Editing a nanobody against a cyclic nucleotide-binding protein

The starting design is a 124-residue nanobody that lays its CDR3 loop across strands and helices of its target, a cyclic nucleotide-binding protein.

Target: MKFHHIFRNWKDICEVDAGQVIFAEGDPADAMYFILSGEVELNLGGESFAVESSDGMIGETALLGSGSRSGTATARTDARLARLDREQLRQLMGSDTDFALHVMAGFANRLRAVDTFISTHLGHKPRDAG

Starting binder: EVQLVESGGGLVQPGGSLTLSCAASGFTFSGHLMAWYRQAPGKKRELVAGILTPLLTAYMDSVKGRFTISRDNAKNSVYLQMNSLRAEDTAVYYCATLVLLGLFGKYDPDNLLWGQGTLVTVSS

Predicted structure:
Amino acid sequence: MKFHHIFRNWKDICEVDAGQVIFAEGDPADAMYFILSGEVELNLGGESFAVESSDGMIGETALLGSGSRSGTATARTDARLARLDREQLRQLMGSDTDFALHVMAGFANRLRAVDTFISTHLGHKPRDAG
Amino acid sequence: EVQLVESGGGLVQPGGSLTLSCAASGFTFSGHLMAWYRQAPGKKRELVAGILTPLLTAYMDSVKGRFTISRDNAKNSVYLQMNSLRAEDTAVYYCATLVLLGLFGKYDPDNLLWGQGTLVTVSS
Repeated sequence: MKFHHIFRNWKDICEVDAGQVIFAEGDPADAMYFILSGEVELNLGGESFAVESSDGMIGETALLGSGSRSGTATARTDARLARLDREQLRQLMGSDTDFALHVMAGFANRLRAVDTFISTHLGHKPRDAG
Repeated sequence: EVQLVESGGGLVQPGGSLTLSCAASGFTFSGHLMAWYRQAPGKKRELVAGILTPLLTAYMDSVKGRFTISRDNAKNSVYLQMNSLRAEDTAVYYCATLVLLGLFGKYDPDNLLWGQGTLVTVSS
């Protein structure tokens, strides 16, 4: 599902080149970003852990919780991002139910990743010799 | 530098107890899945326990009721309380993180951030 109608006239659009760092782990956070086009790689300690693309979001955890970036976001391709502060996010989630459901689907996907991890690792119960 | 550092290992008699600690430095582990693994000599590394929230924990069958995983996000730490220890629990114990940085991307369940390990020896 595309949210083009929300961001058509969005004022705070960031255009970033491939290889550009959007934010670094440990940075203070005052905004999150919605990905309009391109791919963004999420790193911790120099290793890649996820790639987000169109209709994806980055930086949401710092804005909604901790206040500092939990990883580094680097543009993998040229990318266009809509920047949202906390008040803009609050208003958008309150006024656009499909956007709010999209945000919830993202967190549901994260919980599904935890379920997959548990079933993969605990389902491979080690067998002692003998 | 991003690190997980385990402590609290040692020599303990069967039936005894130990508490392992793992501290994260160079990152905040809030929002990430934390886990304890162990590796006995000549054996594969195995998941012992995992925690996302205090209400979302998982344990391998052989440690259920004996081990308790917990986390303190304010101290950037995770703990493993080990009770009723057995000789079979002798292993190097590793702290690990499944890094949860994206909302819609696929996660590789085998791509973890690892600590250096702490030795637990259960012997009379």

Numbering runs sequentially along each chain, without an antibody scheme. Binder L101 rests against target L42 and F49, while binder L103 and F104 settle around target M57 and G106. Binder L33, L98 and L112 gather at target F117. Every structure here, and every gain, loss or tie, is computed rather than measured. Each mutant is made from the template, the best design so far, and compared with it.

1. Does P109M damage the interface? No, it likely benefits binding. In CDR3, proline only grazes target F117, T120 and H121, whereas methionine packs against A113 and F117. The longer, flexible side chain probably reaches this nonpolar helix face more easily. The edit joins the template.

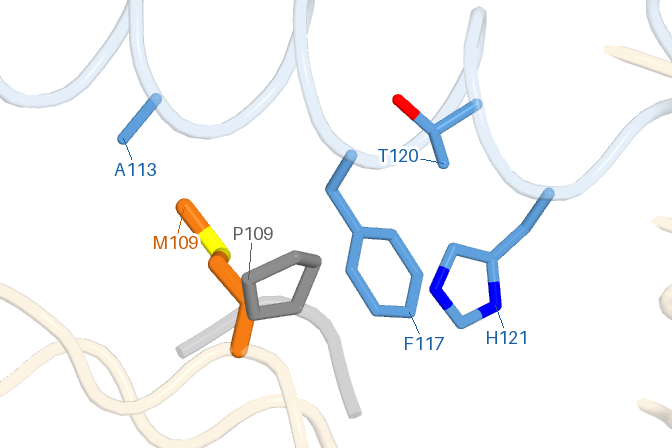
P109M beside target A113, F117, T120 and H121, with the old side chain gray, the new one orange and target residues blue. Only one of the repeated predictions is pictured each time, with dashes for its possible hydrogen bonds; the text counts only contacts that most of the models share.

2. Any binding penalty from V99L with Y107H? Yes, a large predicted one. In the template's CDR3, V99 touches target L44 and F49, while Y107 hydrogen-bonds to target R110 and leans on A113. The mutant cannot be placed reliably, so its contacts offer no explanation. Both edits are dropped.

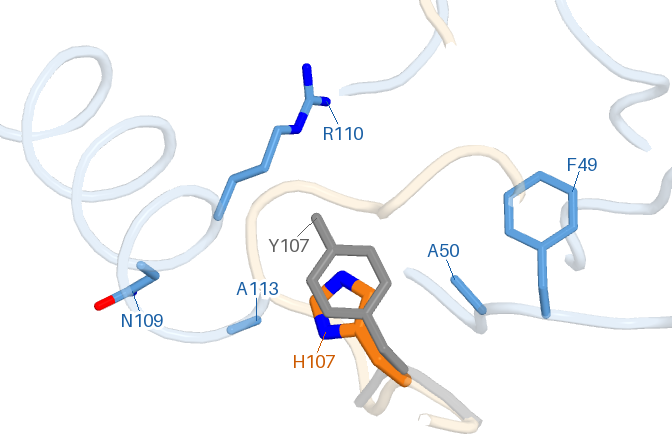
Y107H with target F49, A50, N109, R110 and A113.

3. Is V99P with N111K an upgrade? Yes, a predicted upgrade. Proline preserves valine's packing against target L44 and F49. Lysine keeps asparagine's contact with target F49, adding a salt bridge to E47 and a hydrogen bond to the S48 backbone. Charge pairing plausibly helps, although neither CDR3 edit is tested alone. Both carry forward.

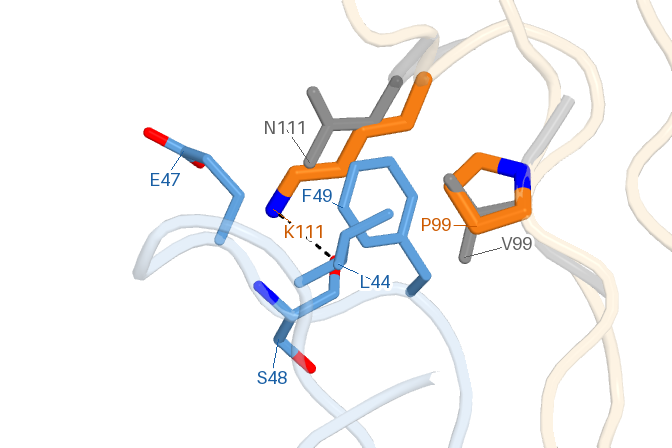
N111K and V99P with target L44, E47, S48 and F49.

4. How do S30E and A58Y affect recognition of the target? Predicted recognition improves. In CDR1, serine has no steady partner, but glutamate reaches target L64. In CDR2, tyrosine extends alanine's contact with target I118 to V114. Either larger side chain may help by covering more nonpolar surface, and both enter the template.

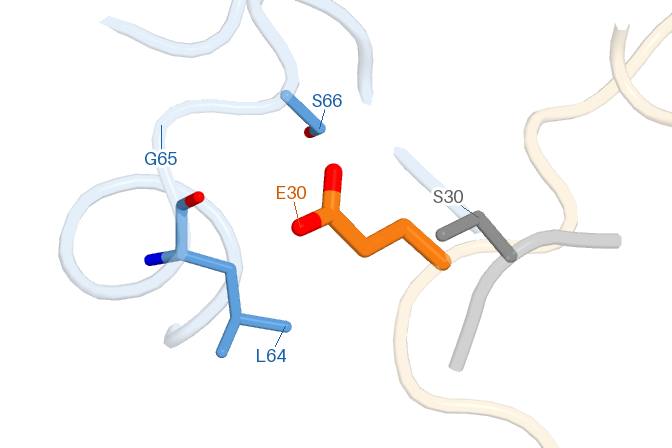
S30E near target L64, G65 and S66.

5. Do H32N and P99L damage the interface? Yes, binding likely suffers. CDR1 histidine lies against target S70 and hydrogen-bonds to its backbone, while asparagine finds no lasting contact. Leucine meets target L44 and F49 as proline does, but binder F27 loses target L44. Either loss could matter. The template stands.

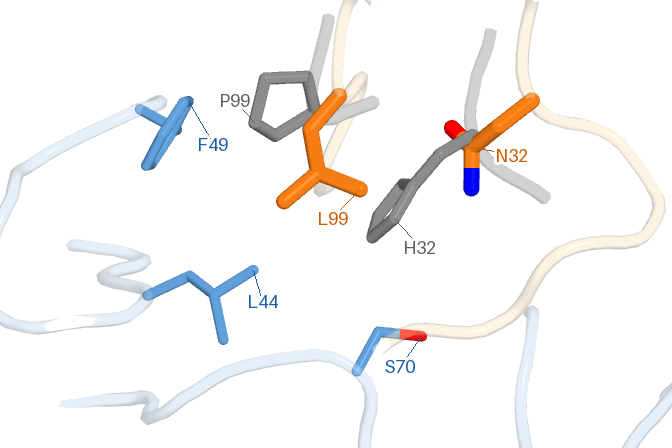
P99L and H32N with target L44, F49 and S70.

6. Any binding penalty from L56F with Y58M? Yes, a penalty is predicted. In CDR2, L56 merely brushes target L111, whereas phenylalanine reaches V114 and I118. Methionine keeps tyrosine's contact with target I118 but trades V114 for L122. The new ring may not make up for the one removed, though the effects cannot be separated. Neither edit is kept.

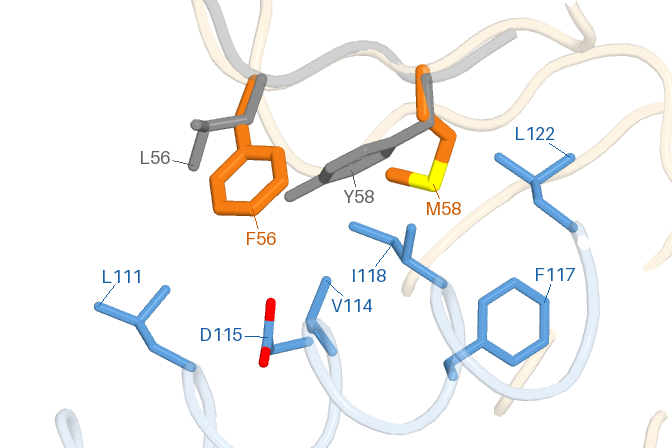
Y58M and L56F near target L111, V114, I118 and L122.

7. Is L112M an upgrade? No, more of a sidegrade in the prediction. Both side chains at this CDR3 position rest on target F117, suggesting that the ring accepts either similarly sized nonpolar partner. Leucine stays.

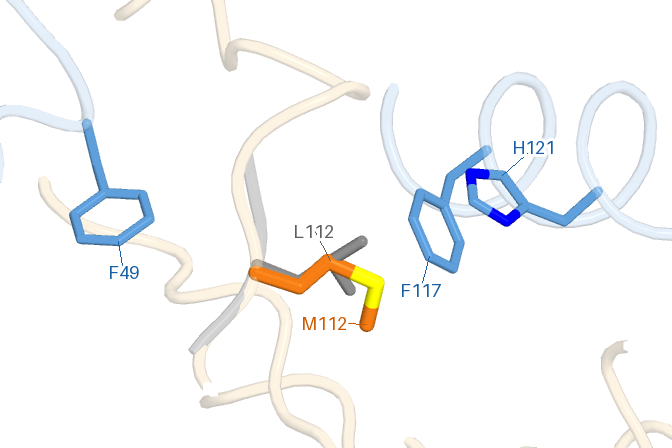
L112M with target F49, F117 and H121.

8. What do L101Y and L112I do to recognition? Predicted recognition suffers badly. At binder position 101, tyrosine keeps target L42 and F49, loses N43 and adds S70 and G71. Isoleucine still meets target F117, while binder K111 loses its bond to target S48. Tyrosine's bulk or isoleucine's branching may unsettle CDR3, but the contacts hardly explain so large a drop. Both are discarded.

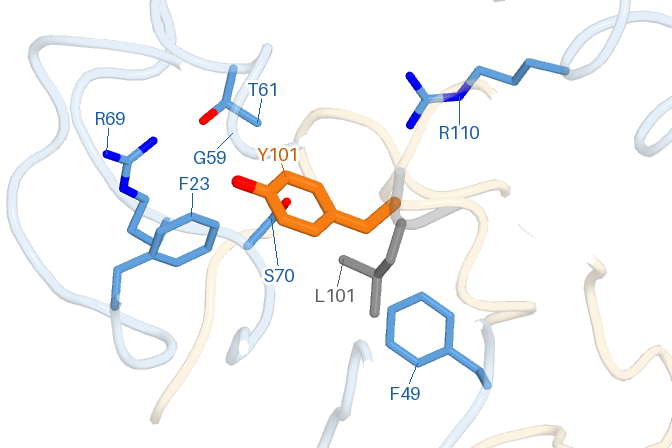
L101Y among target F23, F49, T61, R69, S70 and R110.

9. Do E30W and L33V harm the interface? No, binding likely holds. Tryptophan touches target T61 in place of glutamate's partner L64, and valine retains leucine's packing against target V114 and F117. CDR1 seems to tolerate this pair, but without a gain the template is unchanged.

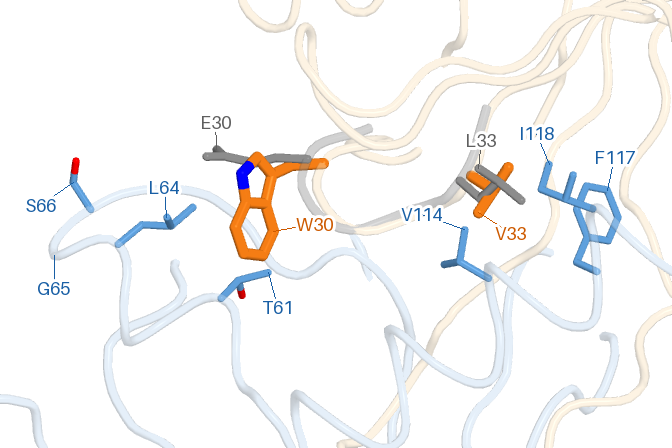
E30W and L33V near target T61, L64, V114 and F117.

10. Any binding penalty from L112T? Yes, a computed penalty. Leucine's packing against target F117 gives way to contact and a hydrogen bond with target H121. Since methionine is tolerated here, the likely lesson is that covering F117 is worth more than this new polar bond. Leucine remains.

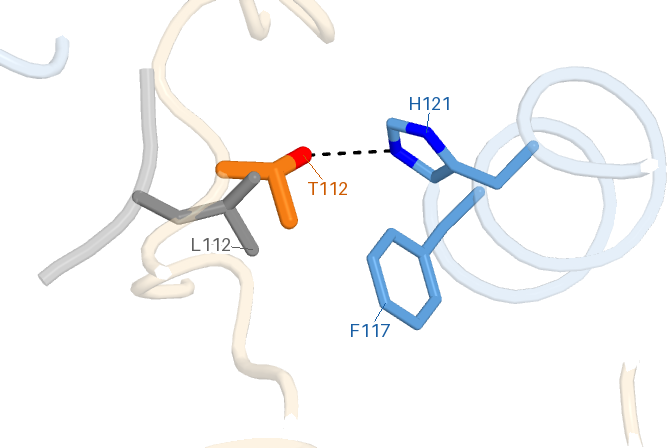
L112T beside target F117 and H121.

11. Is L52I with M109P an upgrade? No, a predicted downgrade. In CDR2, isoleucine touches target V114 just as leucine does. Proline keeps a backbone hydrogen bond to target H121 but exchanges A113 and F117 for T116. That fits the first mutant's preference for methionine, although L52I may contribute. Neither is adopted.

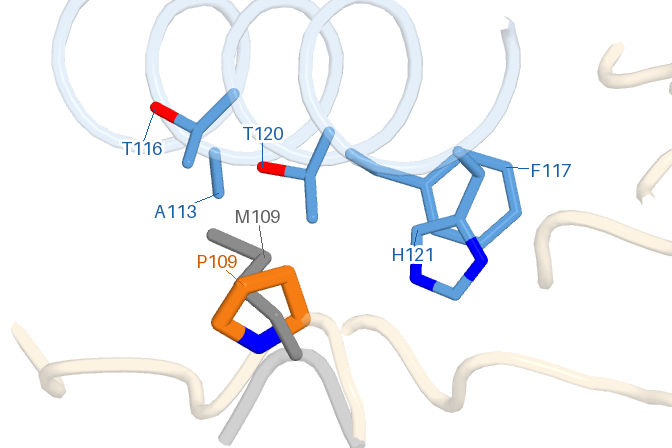
M109P with target A113, T116, F117 and H121.

12. How does recognition respond to P99R with L103F? It is predicted to suffer greatly. Template P99 sits on target L44 and F49, and template L103 nestles among target M57, E60, G106 and F107. Charge on a nonpolar patch or a ring in a snug pocket could be responsible, but the mutant has no trustworthy pose to check. The template stands.

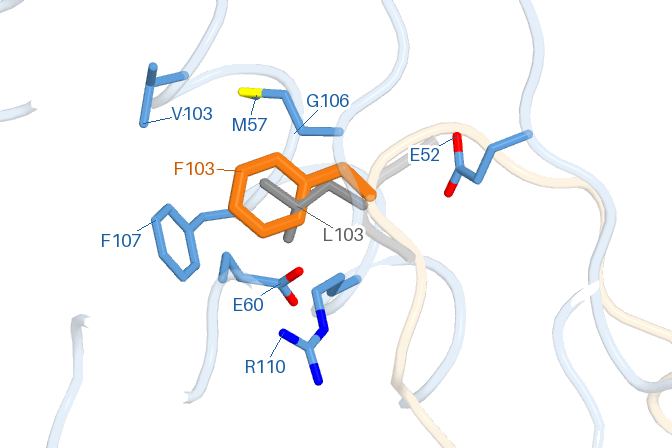
L103F among target M57, E60, G106 and F107.

13. Do E30S and F104Y damage the interface? Yes, binding likely suffers. Serine gives up target L64 and only skims S68. In CDR3, tyrosine retains most of phenylalanine's contacts and adds hydrogen bonds to target H102 and G106, but loses M57, and the binder shifts. Accommodating the hydroxyl may cost more than those bonds return, though E30S could share the blame. Both are dropped.

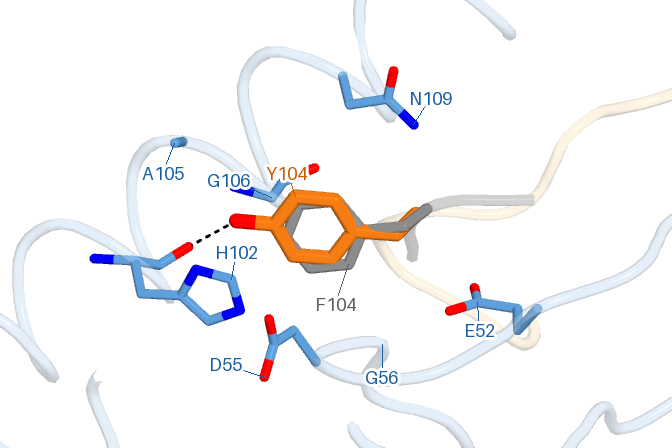
F104Y among target E52, G56, H102, A105 and G106.

14. Any binding penalty from Y58F with L100R? Yes, a heavy one is predicted. Template Y58 covers target V114 and I118, while L100 in CDR3 lies against target R110 and V114. Arginine might be repelled by target R110, but no dependable pose emerges, and removing tyrosine's hydroxyl is not tested separately. Neither edit survives.

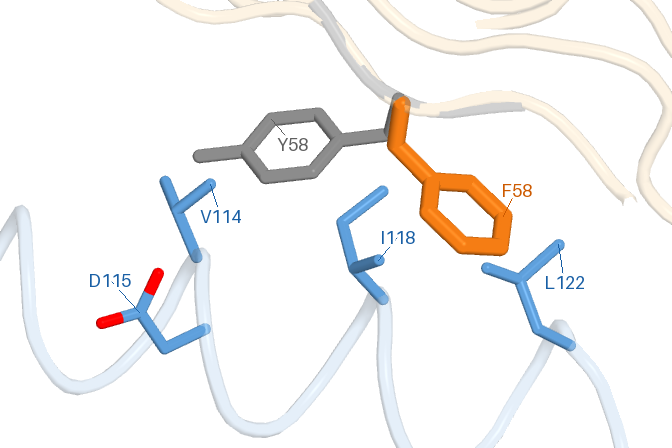
Y58F, laid onto the template's pose, with target V114, D115, I118 and L122.

15. Is L103M with L112I an upgrade? No, a computed downgrade. Methionine keeps leucine's packing partners, but the backbone hydrogen bond to target M57 disappears. Isoleucine still touches target F117. Both mutants containing L112I fare worse, yet it never appears alone, so the cause stays open. Both leucines remain.

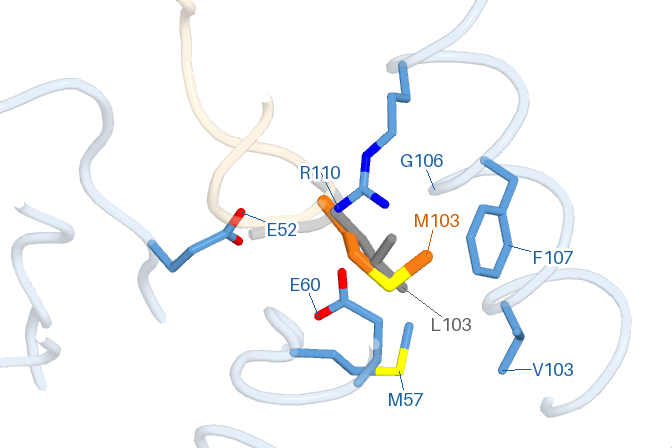
L103M among target M57, E60, G106 and F107.

16. What is the effect of Y107M on recognition? Predicted recognition improves. Tyrosine packs against target A113, whereas methionine only brushes it and nearby residues. Elsewhere, binder L101 gains target S70 and G71, and binder L103 gains target R110, while binder V2 and T28 lose some contacts. The benefit may be indirect, with a slimmer side chain letting CDR3 settle better. The edit joins the template.

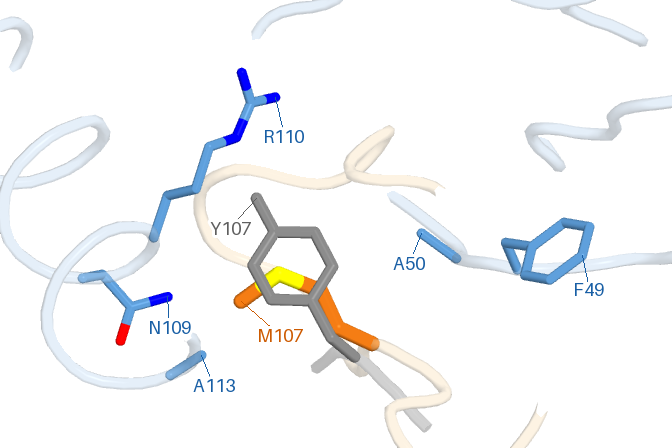
Y107M with target F49, A50, N109, R110 and A113.

17. Do K106R and M109P harm the interface? Yes, binding likely suffers. In CDR3, arginine loses lysine's backbone pairing with target V51 and scarcely reaches F49, while proline swaps target A113 for F117. Binder D108 also loses its backbone pairing with target F49. A loosened grip on this strand may explain the result, though neither edit is isolated here. The template stands.

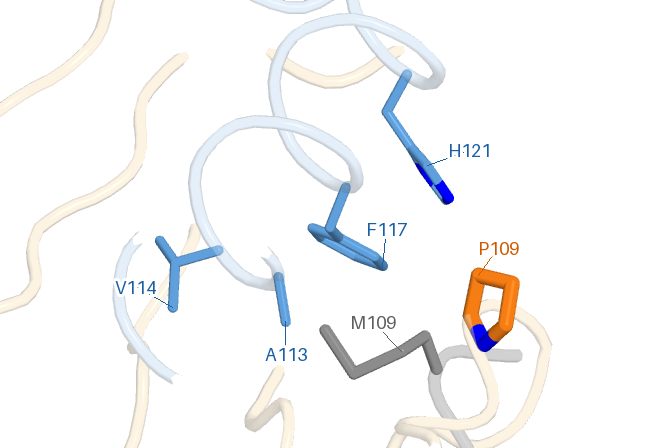
M109P with target A113, V114, F117 and H121.

The best design overall is mutant 16, carrying S30E, A58Y, V99P, Y107M, M109 from P109M, and N111K. It is predicted to bind far better than the start, and its interface is modelled with confidence.

Final binder: EVQLVESGGGLVQPGGSLTLSCAASGFTFEGHLMAWYRQAPGKKRELVAGILTPLLTYYMDSVKGRFTISRDNAKNSVYLQMNSLRAEDTAVYYCATLPLLGLFGKMDMDKLLWGQGTLVTVSS

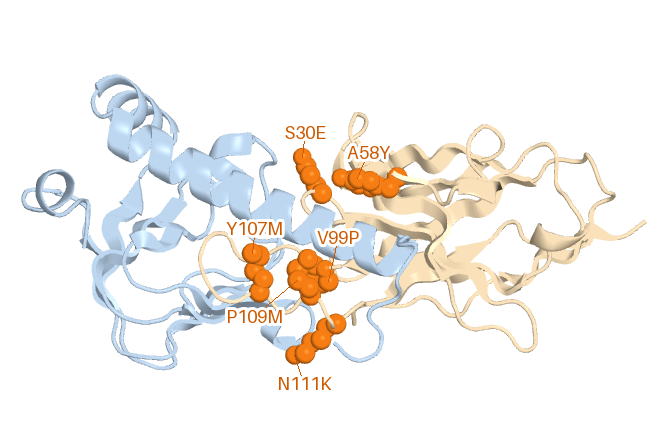
The final complex, with the target pale blue, the binder pale orange and side chains that differ from the start as orange spheres.

The predictions favor a binder whose CDR3 carries the interface through nonpolar packing and backbone hydrogen bonds to target F49, V51, E52, N109 and R110. Its core keeps leucines at binder positions 100, 101 and 103 and phenylalanine at 104. The clearest preferences, from single edits, are methionine over tyrosine at 107, methionine over proline at 109, and leucine or methionine at 112 against target F117. Paired edits support binder P99 on target L44 and F49, binder K111 beside target E47, and binder E30, H32 and Y58 around the edges.

The predictions argue against trading the packing at binder position 112 for threonine's hydrogen bond. With less certainty, because these edits come in pairs, they also disfavor arginine at 99, 100 or 106, leucine at 99, isoleucine at 112, methionine at 103, aromatic rings at 101 or 103, and an added hydroxyl at 104.